Designing a minibinder against an actinomycete inositol monophosphatase

A lone tryptophan stands out in the binding site on this inositol monophosphatase from Actinomycetes, amid largely nonpolar helices and the loops beside them. None of the binders described here has been made or assayed; structures and binding effects alike are computed.

Target sequence: MDFGSIGLCHVAAGFTDCMVEFAKGFAIWDLAPGHYILNAAGGAVLDLEGHPIPLDYRLTTLADIGEAMNRRQKFVAATDLKLAQDVLKAMTKA

Starting binder, 86 residues: HLKENKKFIKSLEKIEKKLEEYIKEAKSKEEAIDKFLEAILKNKEISEPVRAVFISIIFSLEDMSKEEMLKSFKDYVELFKKVLQQ

Structure prediction before any mutation:
């Protein structure tokens, strides 16, 4: 079984420390479920500017859902906020 | 923490049951998804983050058959339970 969010769930479970998506970005559908679970487990998901990505993804109306189909999100996800910040800093220095 | 995770897990179980019912009753996958979305968008008891999770799971699975979509949704529920119950 290959879910879009499976990598984020592995971080949440502690199998990996972090996950990054700097190239194409994830579709919202692939990011939101794993993000919720990682957040519930104490982890963090940041955009490439270092800001926490909100959990609600603005999916409140049919129009919002339609627009979301075209959104892609680049991110750093990690088991905690400090690690996510450190990974982002290391990636942007390189 | 524990209270929010327990509430989330209960919401997952409820919505899984609803998805199963819609798939059983619907003439097409598209009809089942439409009913599922209507139920989620009207649900006053779930938070915006939780709504985003449910919508995202169903759209991540929309290319599958109805039977595969339901099975995969159940796998998501089982995975989330295992992660949150550690």
């Amino acid at each position: 079984m290959d879910f879009g969010s499976i990598g984020l769930c592995h971080v949440a479970a502690g199998f990996t420390d972090c996950m990054v998506e700097f190239a194409k970005g994830f579709a919202i559908w692939d990011l939101a479920p794993g993000h919720y679970i990682l957040n519930a487990a104490g982890g963090a998901v940041l955009d490439l500017e270092g800001h926490p990505i909100p959990l609600d993804y603005r999916l409140t109306t049919l129009a919002d859902i339609g627009e979301a189909m075209n959104r892609r999100q680049k991110f750093v996800a990690a088991t905690d906020l400090k690690l996510a910040q450190d990974v982002l800093k290391a990636m942007t220095k390189a | 923490h524990l209270k929010e995770n327990k509430k989330f897990i209960k919401s997952l179980e409820k919505i899984e049951k609803k998805l199963e019912e819609y798939i059983k009753e619907a003439k097409s996958k598209e009809e089942a998804i439409d009913k599922f979305l209507e139920a989620i968008l009207k649900n006053k008891e779930i938070s915006e983050p939780v709504r985003a999770v449910f919508i995202s799971i169903i759209f991540s699975l929309e290319d599958m058959s109805k039977e595969e979509m339901l099975k995969s949704f159940k796998d998501y529920v089982e995975l989330f339970k295992k992660v949150l119950q550690q």

The binder lays its third helix across the target's Trp29, Pro33 and Tyr36, and its fourth against Phe3, Cys9 and Ile37. Throughout, three-letter names denote target residues, while binder residues are spelled out. Each trial applies its swaps to the reference, the best design so far.

Trial 1 swaps glutamate 48 to arginine and valine 83 to isoleucine. The glutamate grazes Asp56 and Thr60; the valine meets Ala12, Ala13 and Ile37. The predicted verdict is stabilizing for binding, and both swaps enter the reference. Arginine forms a salt bridge with Asp56, while isoleucine trades Ala13 for Cys9. Charge pairing, fuller packing or both may be responsible.

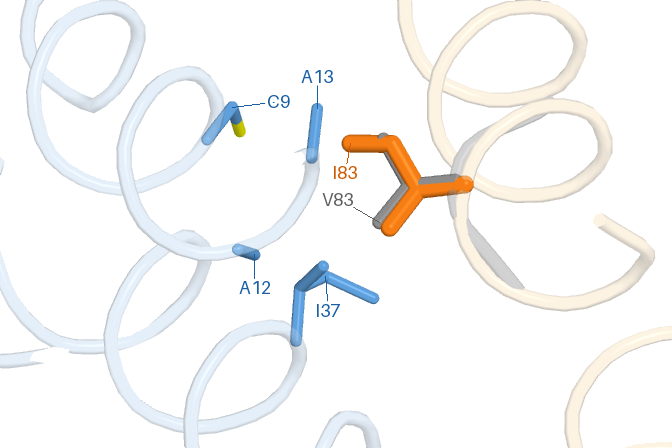
Valine 83 to isoleucine, with the old side chain gray, the new one orange, and the target's Cys9, Ala12, Ala13 and Ile37 blue. Dashes in these pictures mark polar contacts in a single prediction; the discussion ignores those that don't recur across predictions.

Trial 2 swaps leucine 41 to methionine, proline 49 to isoleucine, leucine 79 to tyrosine and isoleucine 83 to valine. Their respective partners include Leu62, Tyr36, Phe3 and Cys9. The variant is classed as strongly affinity-reducing in prediction. Tyrosine hydrogen-bonds to His10, but methionine touches only Thr61 and valine gives up Cys9, so lost packing may outweigh the new bond.

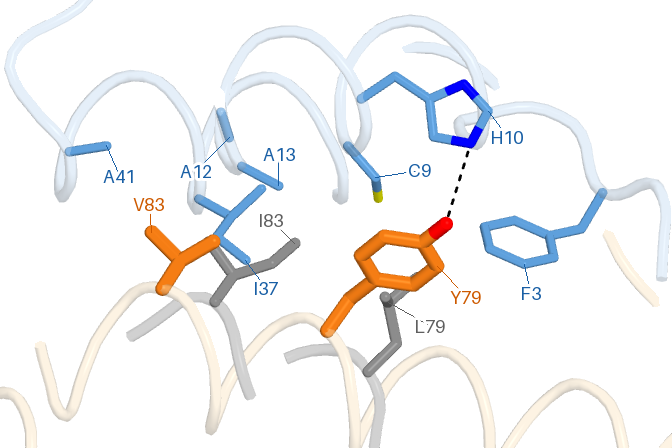
Leucine 79 to tyrosine and isoleucine 83 to valine, near Phe3, Cys9, His10 and Ile37.

Trial 3 swaps isoleucine 55 to glutamine and glutamine 86 to histidine. The isoleucine nestles among Trp29, Leu59 and Ile65; the terminal glutamine skims Ala12 and Ala13. Against the reference, the predicted hold is far looser. No reliable binding arrangement emerges, plausibly because a polar amide is costly to bury in that greasy patch.

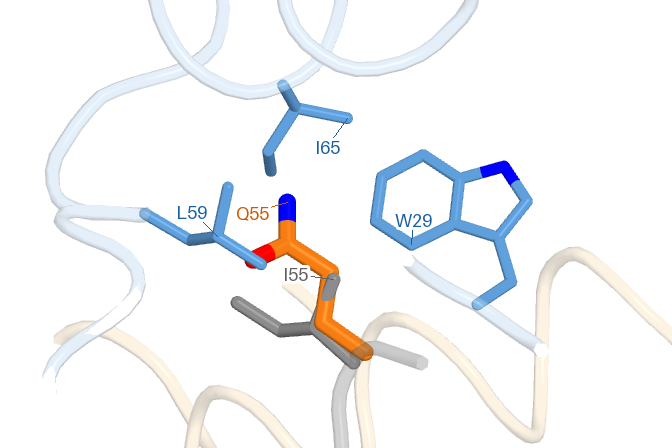
Isoleucine 55 to glutamine, overlaid on the reference pose beside Trp29, Leu59 and Ile65.

Trial 4 swaps leucine 41 to phenylalanine, arginine 48 to asparagine, alanine 52 to methionine and valine 53 to methionine. Their respective contacts include Leu62, Asp56, Tyr57 and Pro33. Applied to the reference, the set is predicted to disfavor binding. The salt bridge disappears, and methionine 52 reaches Leu59 while isoleucine 55 loses Leu59 and Trp29, which suggests crowding.

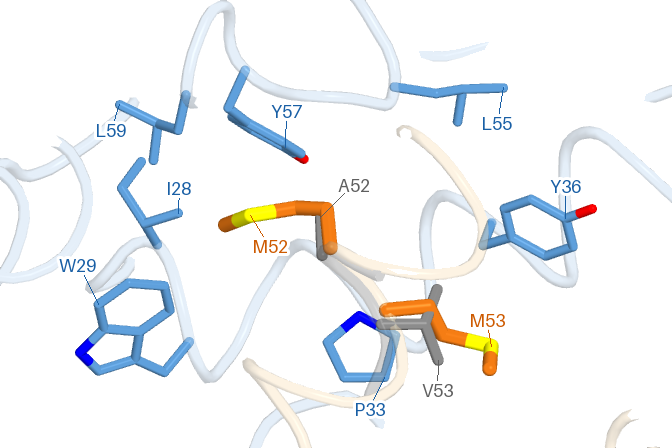
Alanine 52 and valine 53 to methionine, near Trp29, Pro33, Tyr36, Tyr57 and Leu59.

Trial 5 swaps serine 56 to valine and glutamine 86 to methionine. The serine rests against Trp29 and Pro33; the glutamine hardly reaches the target. The computed verdict is strongly destabilizing for binding. Valine adds Ala32, methionine finds no lasting partner, and leucine 41 loses Ile65. A branched side chain may fit poorly at 56, though the contacts leave the size of the drop unexplained.

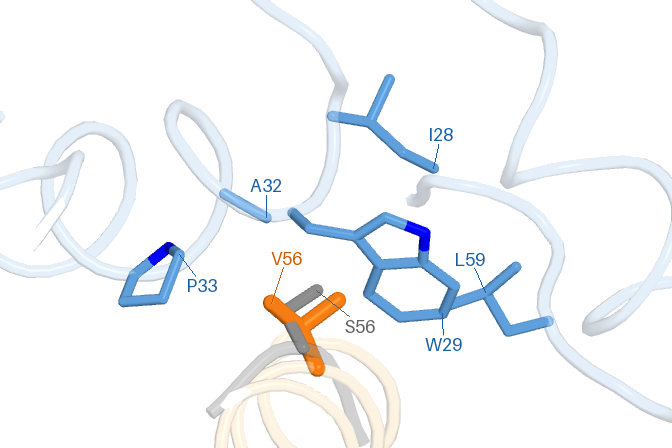
Serine 56 to valine, beside Trp29, Ala32 and Pro33.

Trial 6 swaps valine 50 to leucine, isoleucine 57 to methionine, phenylalanine 80 to tyrosine and leucine 84 to glutamine. Together the originals cover Pro33, Tyr36, Ile37 and Ala40. The prediction classes this as sharply affinity-reducing. Tyrosine leaves Pro33, glutamine leaves Ile37, and leucine 50 only brushes Tyr36. Despite new contacts elsewhere, polar groups probably suit this nonpolar helix face badly.

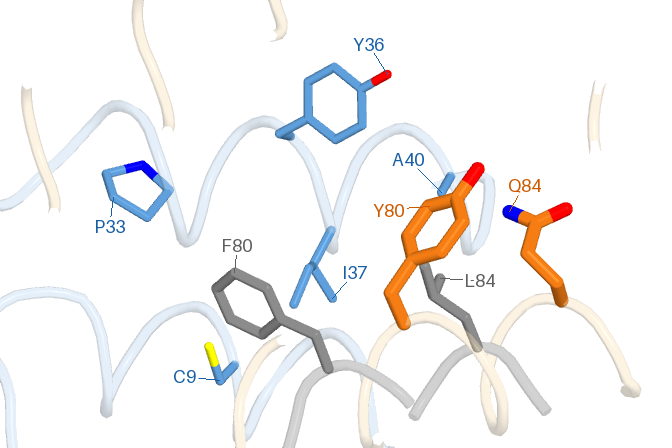
Phenylalanine 80 to tyrosine and leucine 84 to glutamine, near Pro33, Tyr36, Ile37 and Ala40.

Trial 7 swaps proline 49 to aspartate and valine 50 to asparagine. Both lie against Tyr36, and the proline also meets Leu55. The modelled hold is much looser than the reference's. Asparagine hydrogen-bonds to Tyr36, but aspartate sits near the negative Asp56, and isoleucine 55 loses Trp29. Repulsion and poorer packing are likely causes.

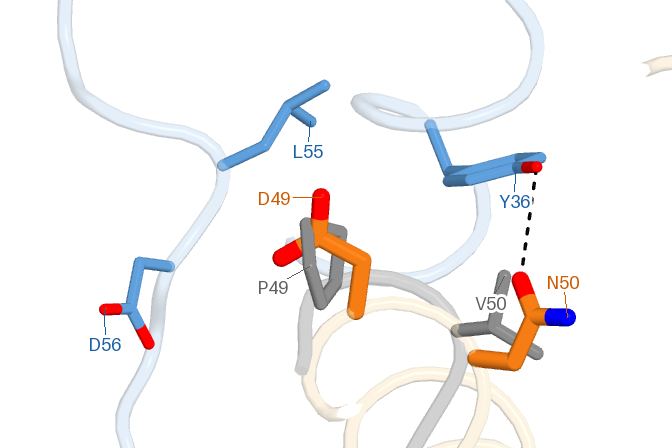
Proline 49 to aspartate and valine 50 to asparagine, beside Tyr36, Leu55 and Asp56.

Trial 8 swaps histidine 1 to proline, isoleucine 23 to methionine, arginine 48 to aspartate and serine 60 to lysine. The first two lack stable target contacts, the arginine pairs with Asp56, and the serine grazes Trp29 and Asp30. Together the swaps are expected to disfavor binding. Lysine bridges to Asp30, but aspartate faces Asp56, presumably turning an attraction into a repulsion.

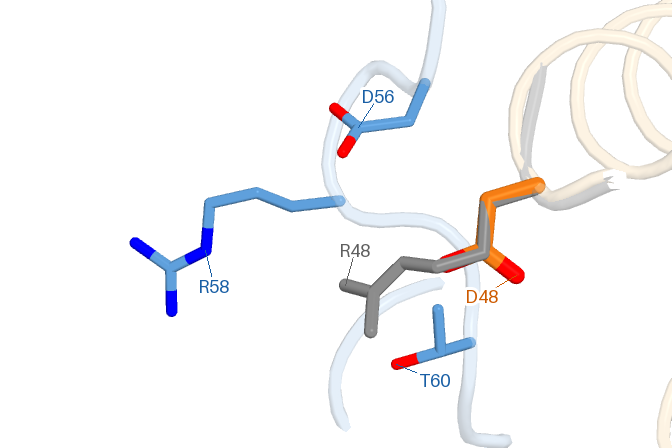
Arginine 48 to aspartate, near Asp56, Arg58 and Thr60.

Trial 9 swaps leucine 37 to valine, leucine 41 to proline, serine 60 to aspartate and leucine 79 to isoleucine. Leucine 41 covers Thr60, Leu62 and Ile65, leucine 79 meets Phe3 and Cys9, and the others make glancing contact. The predicted verdict is heavily destabilizing for binding. Position 79 keeps its partners, but 37 and 41 disengage, and aspartate approaches the like-charged Asp30. Proline may also distort the binder's second helix.

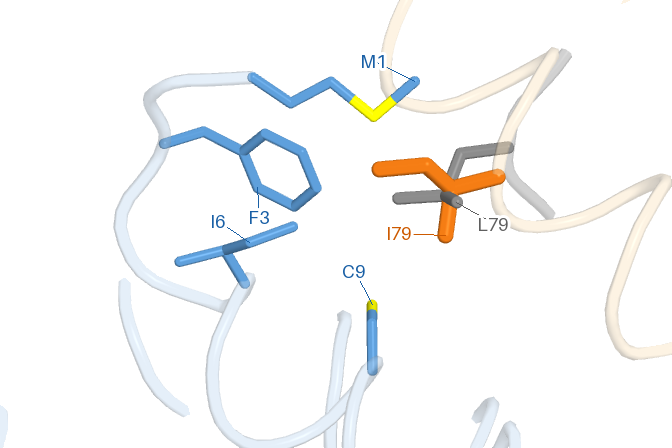
Leucine 79 to isoleucine, near Met1, Phe3, Ile6 and Cys9.

Trial 10 swaps tyrosine 76 to lysine and isoleucine 83 to glycine. The tyrosine leans on Phe3, the isoleucine on Cys9, Ala12 and Ile37. The computed classification is strongly affinity-reducing. Lysine keeps Phe3 and pairs with Asp2, but glycine merely skims Ala13. Removing that side chain probably leaves a hollow and weakens the helix.

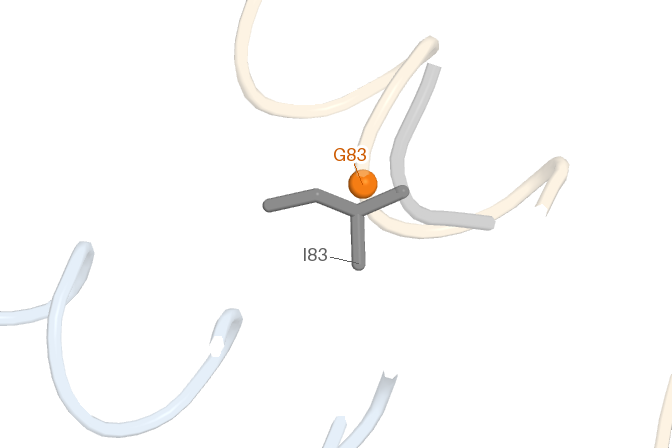
Isoleucine 83 to glycine, with the old binder overlaid on the new pose.

Trial 11 swaps arginine 48 to methionine, proline 49 to glutamate, serine 56 to tyrosine and isoleucine 83 to threonine. Their respective partners include Asp56, Tyr36, Trp29 and Ile37. The expected hold is far looser than the reference's. The binder cannot be placed with confidence, so a clash between the bulky tyrosine and Trp29 is only one possibility.

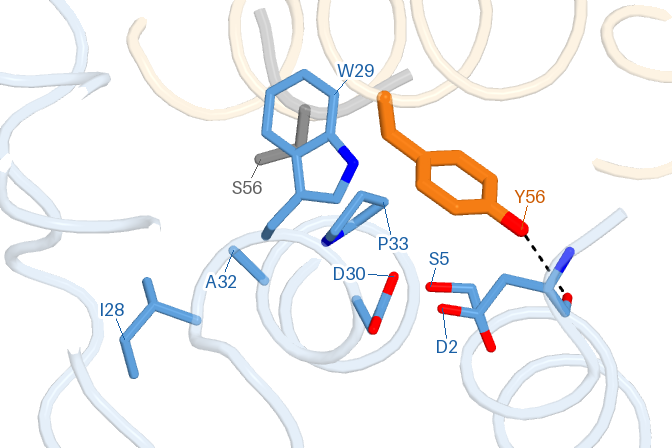
Serine 56 to tyrosine, near Trp29, Asp30, Ala32 and Pro33.

Trial 12 swaps proline 49 to leucine and leucine 84 to phenylalanine. The proline touches Tyr36 and Leu55, the leucine Ile37 and Ala40. Applied to the reference, the pair is predicted to disfavor binding greatly. Both positions keep their partners, yet phenylalanine 8 loses Ile37 and leucine 41 loses Ile65. The added bulk may shift the whole binder.

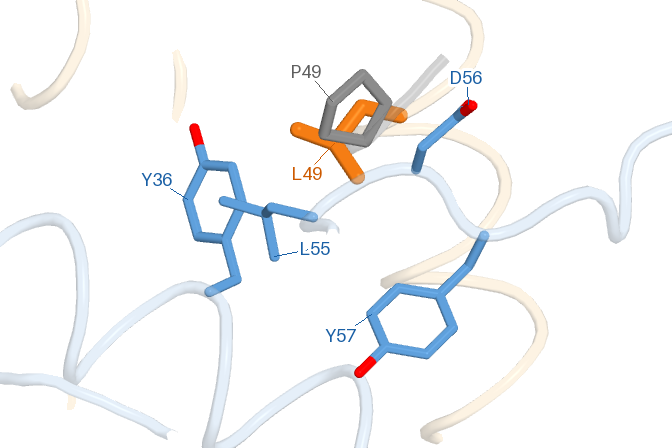
Proline 49 to leucine, beside Tyr36, Leu55, Asp56 and Tyr57.

Trial 13 swaps proline 49 to isoleucine, arginine 51 to leucine, serine 56 to glutamine and serine 60 to arginine. The proline sits on Tyr36 and Leu55, serine 56 on Trp29 and Pro33, and the others touch lightly. The modelled verdict is severely destabilizing for binding. No dependable complex results; larger residues may keep the third helix from seating.

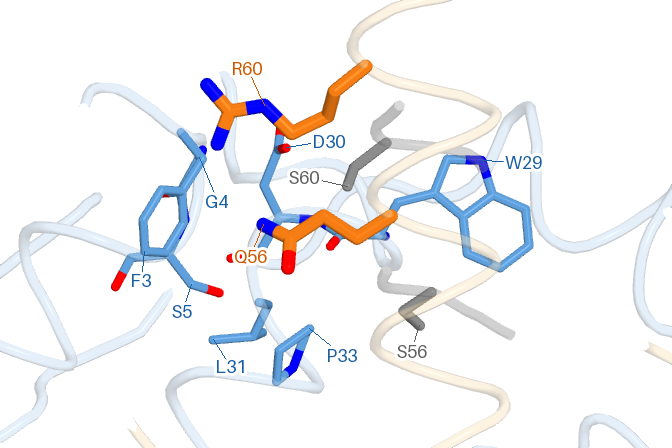
Serine 56 to glutamine and serine 60 to arginine, overlaid on the reference pose near Phe3, Trp29, Asp30 and Pro33.

Trial 14 swaps phenylalanine 8 to tyrosine, arginine 48 to aspartate, valine 50 to tryptophan and isoleucine 55 to phenylalanine. Positions 8 and 50 share Tyr36, 48 pairs with Asp56, and 55 adjoins Trp29. The predicted classification is steeply affinity-reducing. The binder's placement is uncertain, leaving charge reversal and oversized rings as plausible explanations.

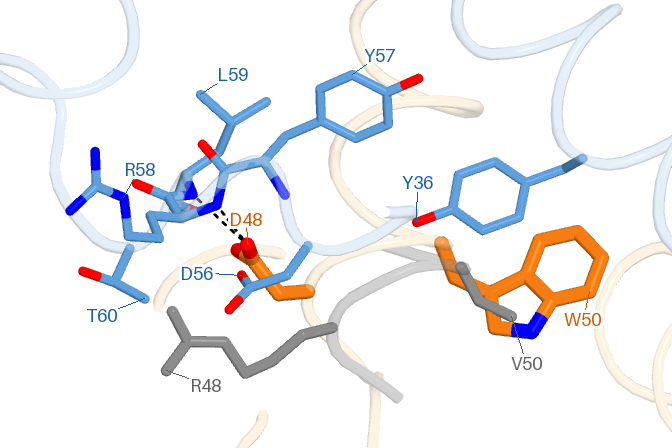
Arginine 48 to aspartate and valine 50 to tryptophan, near Tyr36 and the loop from Asp56 to Thr60.

Trial 15 swaps alanine 52 to methionine and tyrosine 76 to methionine. The alanine touches Tyr57, the tyrosine Phe3. Judged against the reference, the computed hold is looser. Methionine 76 adds Met1, and methionine 52 adds Ile28, Ala32 and Leu59. As in trial 4, isoleucine 55 loses Leu59, suggesting that a long side chain at 52 displaces its neighbor.

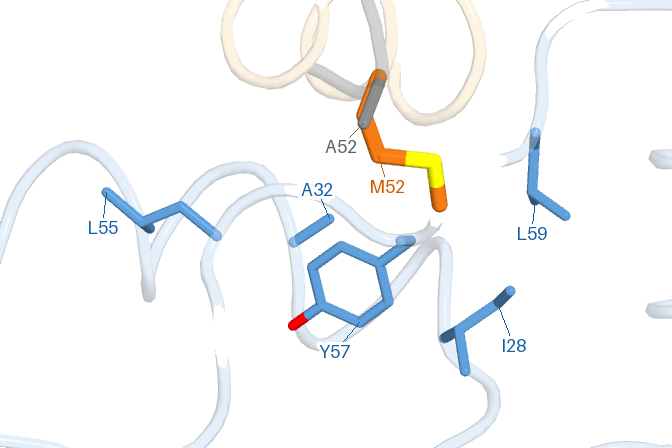
Alanine 52 to methionine, among Ile28, Ala32, Tyr57 and Leu59.

Trial 16 swaps lysine 6 to isoleucine, phenylalanine 59 to methionine, tyrosine 76 to isoleucine and leucine 79 to methionine. The lysine has no regular target partner, the phenylalanine meets Trp29, Ile65 and Met69, and the others share Phe3. The set is predicted to favor binding, and all four swaps join the reference. Isoleucine 76 adds Met1 and methionine 79 adds Ile6, while methionine 59 gives up Met69. A closer fit around Phe3 may explain the gain, though no swap is isolated.

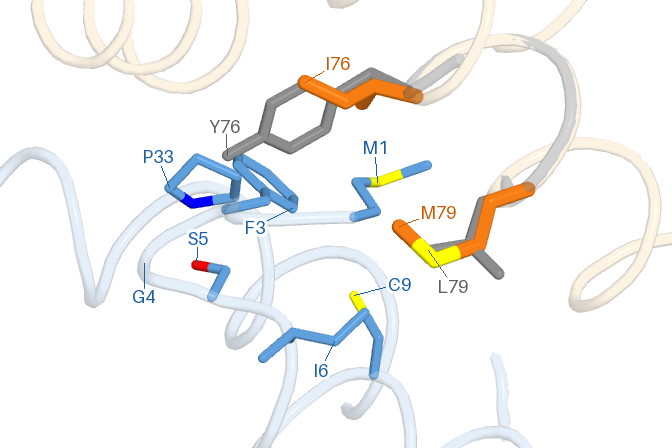
Leucine 79 to methionine and tyrosine 76 to isoleucine, near Met1, Phe3, Ile6 and Cys9.

Trial 17 swaps isoleucine 83 to leucine and leucine 84 to isoleucine. Both touch Ile37, and 83 also meets Cys9 and Ala12. The predicted verdict is roughly neutral for binding, so the reference stands. Position 83 trades Ala12 for Ala13, and 84 trades Ile37 for Ala40. These isomers probably cover the patch about equally.

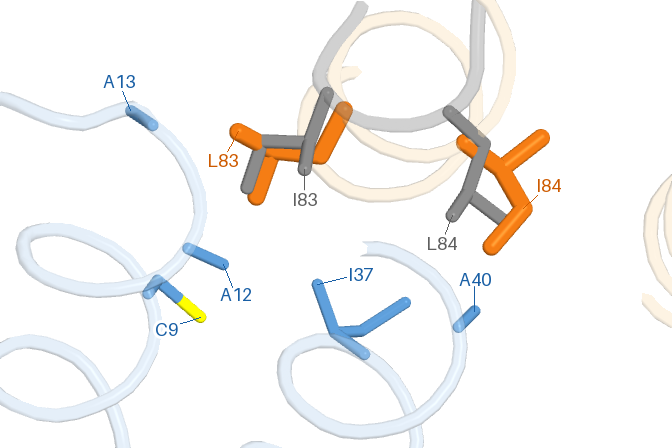
Isoleucine 83 to leucine and leucine 84 to isoleucine, near Cys9, Ala12, Ala13, Ile37 and Ala40.

Trial 18 swaps arginine 48 to histidine and serine 56 to asparagine. The arginine bridges to Asp56; the serine abuts Trp29 and Pro33. The modelled classification is strongly affinity-reducing. Histidine forms no salt bridge, and asparagine adds Ala32 while isoleucine 55 loses Trp29. Lost charge pairing and crowding could both contribute.

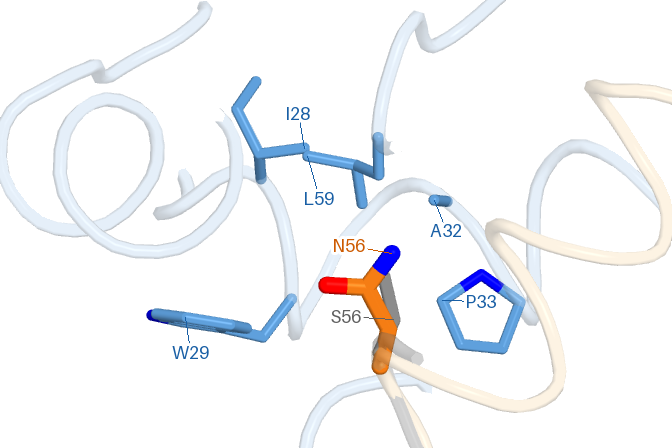
Serine 56 to asparagine, beside Trp29, Ala32 and Pro33.

Trial 19 swaps phenylalanine 8 to glutamine and serine 60 to arginine. The phenylalanine covers Tyr36 and Ile37; the serine brushes Phe3 and Trp29. The predicted hold is far looser than the reference's. Glutamine hydrogen-bonds to Tyr36 and arginine pairs with Asp30, but positions 8 and 83 lose Ile37, and 79 loses Cys9. The polar gains apparently cannot repay the lost packing.

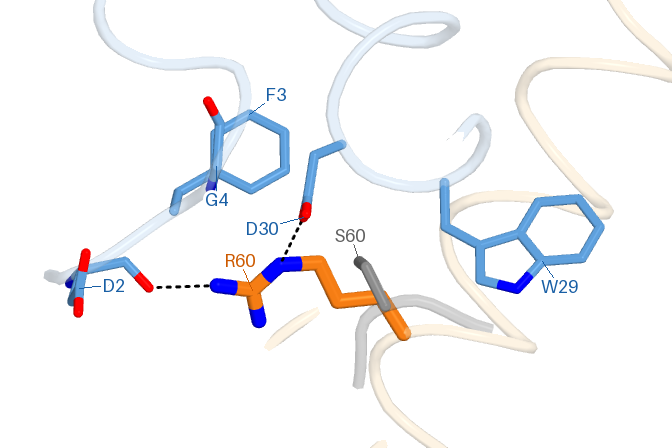
Serine 60 to arginine, near Asp2, Phe3, Trp29 and Asp30.

The best design overall comes from trial 16 and is predicted to bind far better than the start, with a confidently modelled interface. It carries arginine 48 and isoleucine 83 from trial 1, plus isoleucine 6, methionine 59, isoleucine 76 and methionine 79.

Final binder: HLKENIKFIKSLEKIEKKLEEYIKEAKSKEEAIDKFLEAILKNKEISRPVRAVFISIIMSLEDMSKEEMLKSFKDIVEMFKKILQQ

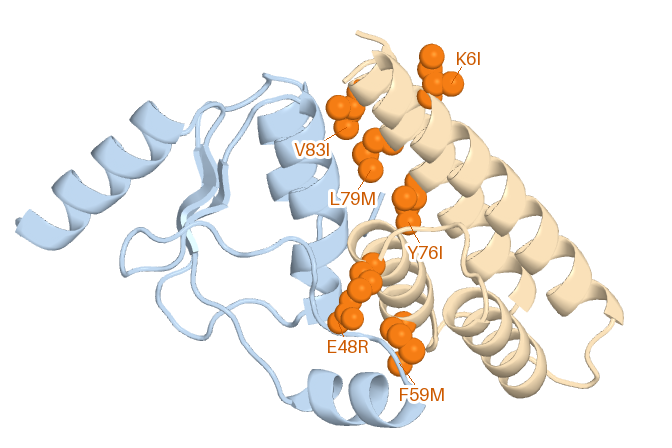
The final complex, with the target pale blue, the binder pale orange and side chains that differ from the start as orange spheres.

The predictions favor a closely fitted nonpolar face, although every trial combines swaps, so each position's preference is an inference. Isoleucine 55 and methionine 59 flank Trp29, with leucines 37 and 41 on Leu62. Phenylalanine 8, proline 49 and valines 50 and 53 surround Tyr36. Isoleucine 76, methionine 79 and phenylalanine 80 gather around Phe3, and either order of leucine and isoleucine suits 83 and 84. Arginine 48 complements Asp56, while 52 and 56 fare best as small alanine and serine.

The predictions disfavor extra bulk at 49, 50, 52 and 56, acidic residues near Asp30 or Asp56, polar replacements for the hydrophobic anchors, and proline at 41 or glycine at 83. They also argue against giving up existing packing for a new hydrogen bond or salt bridge.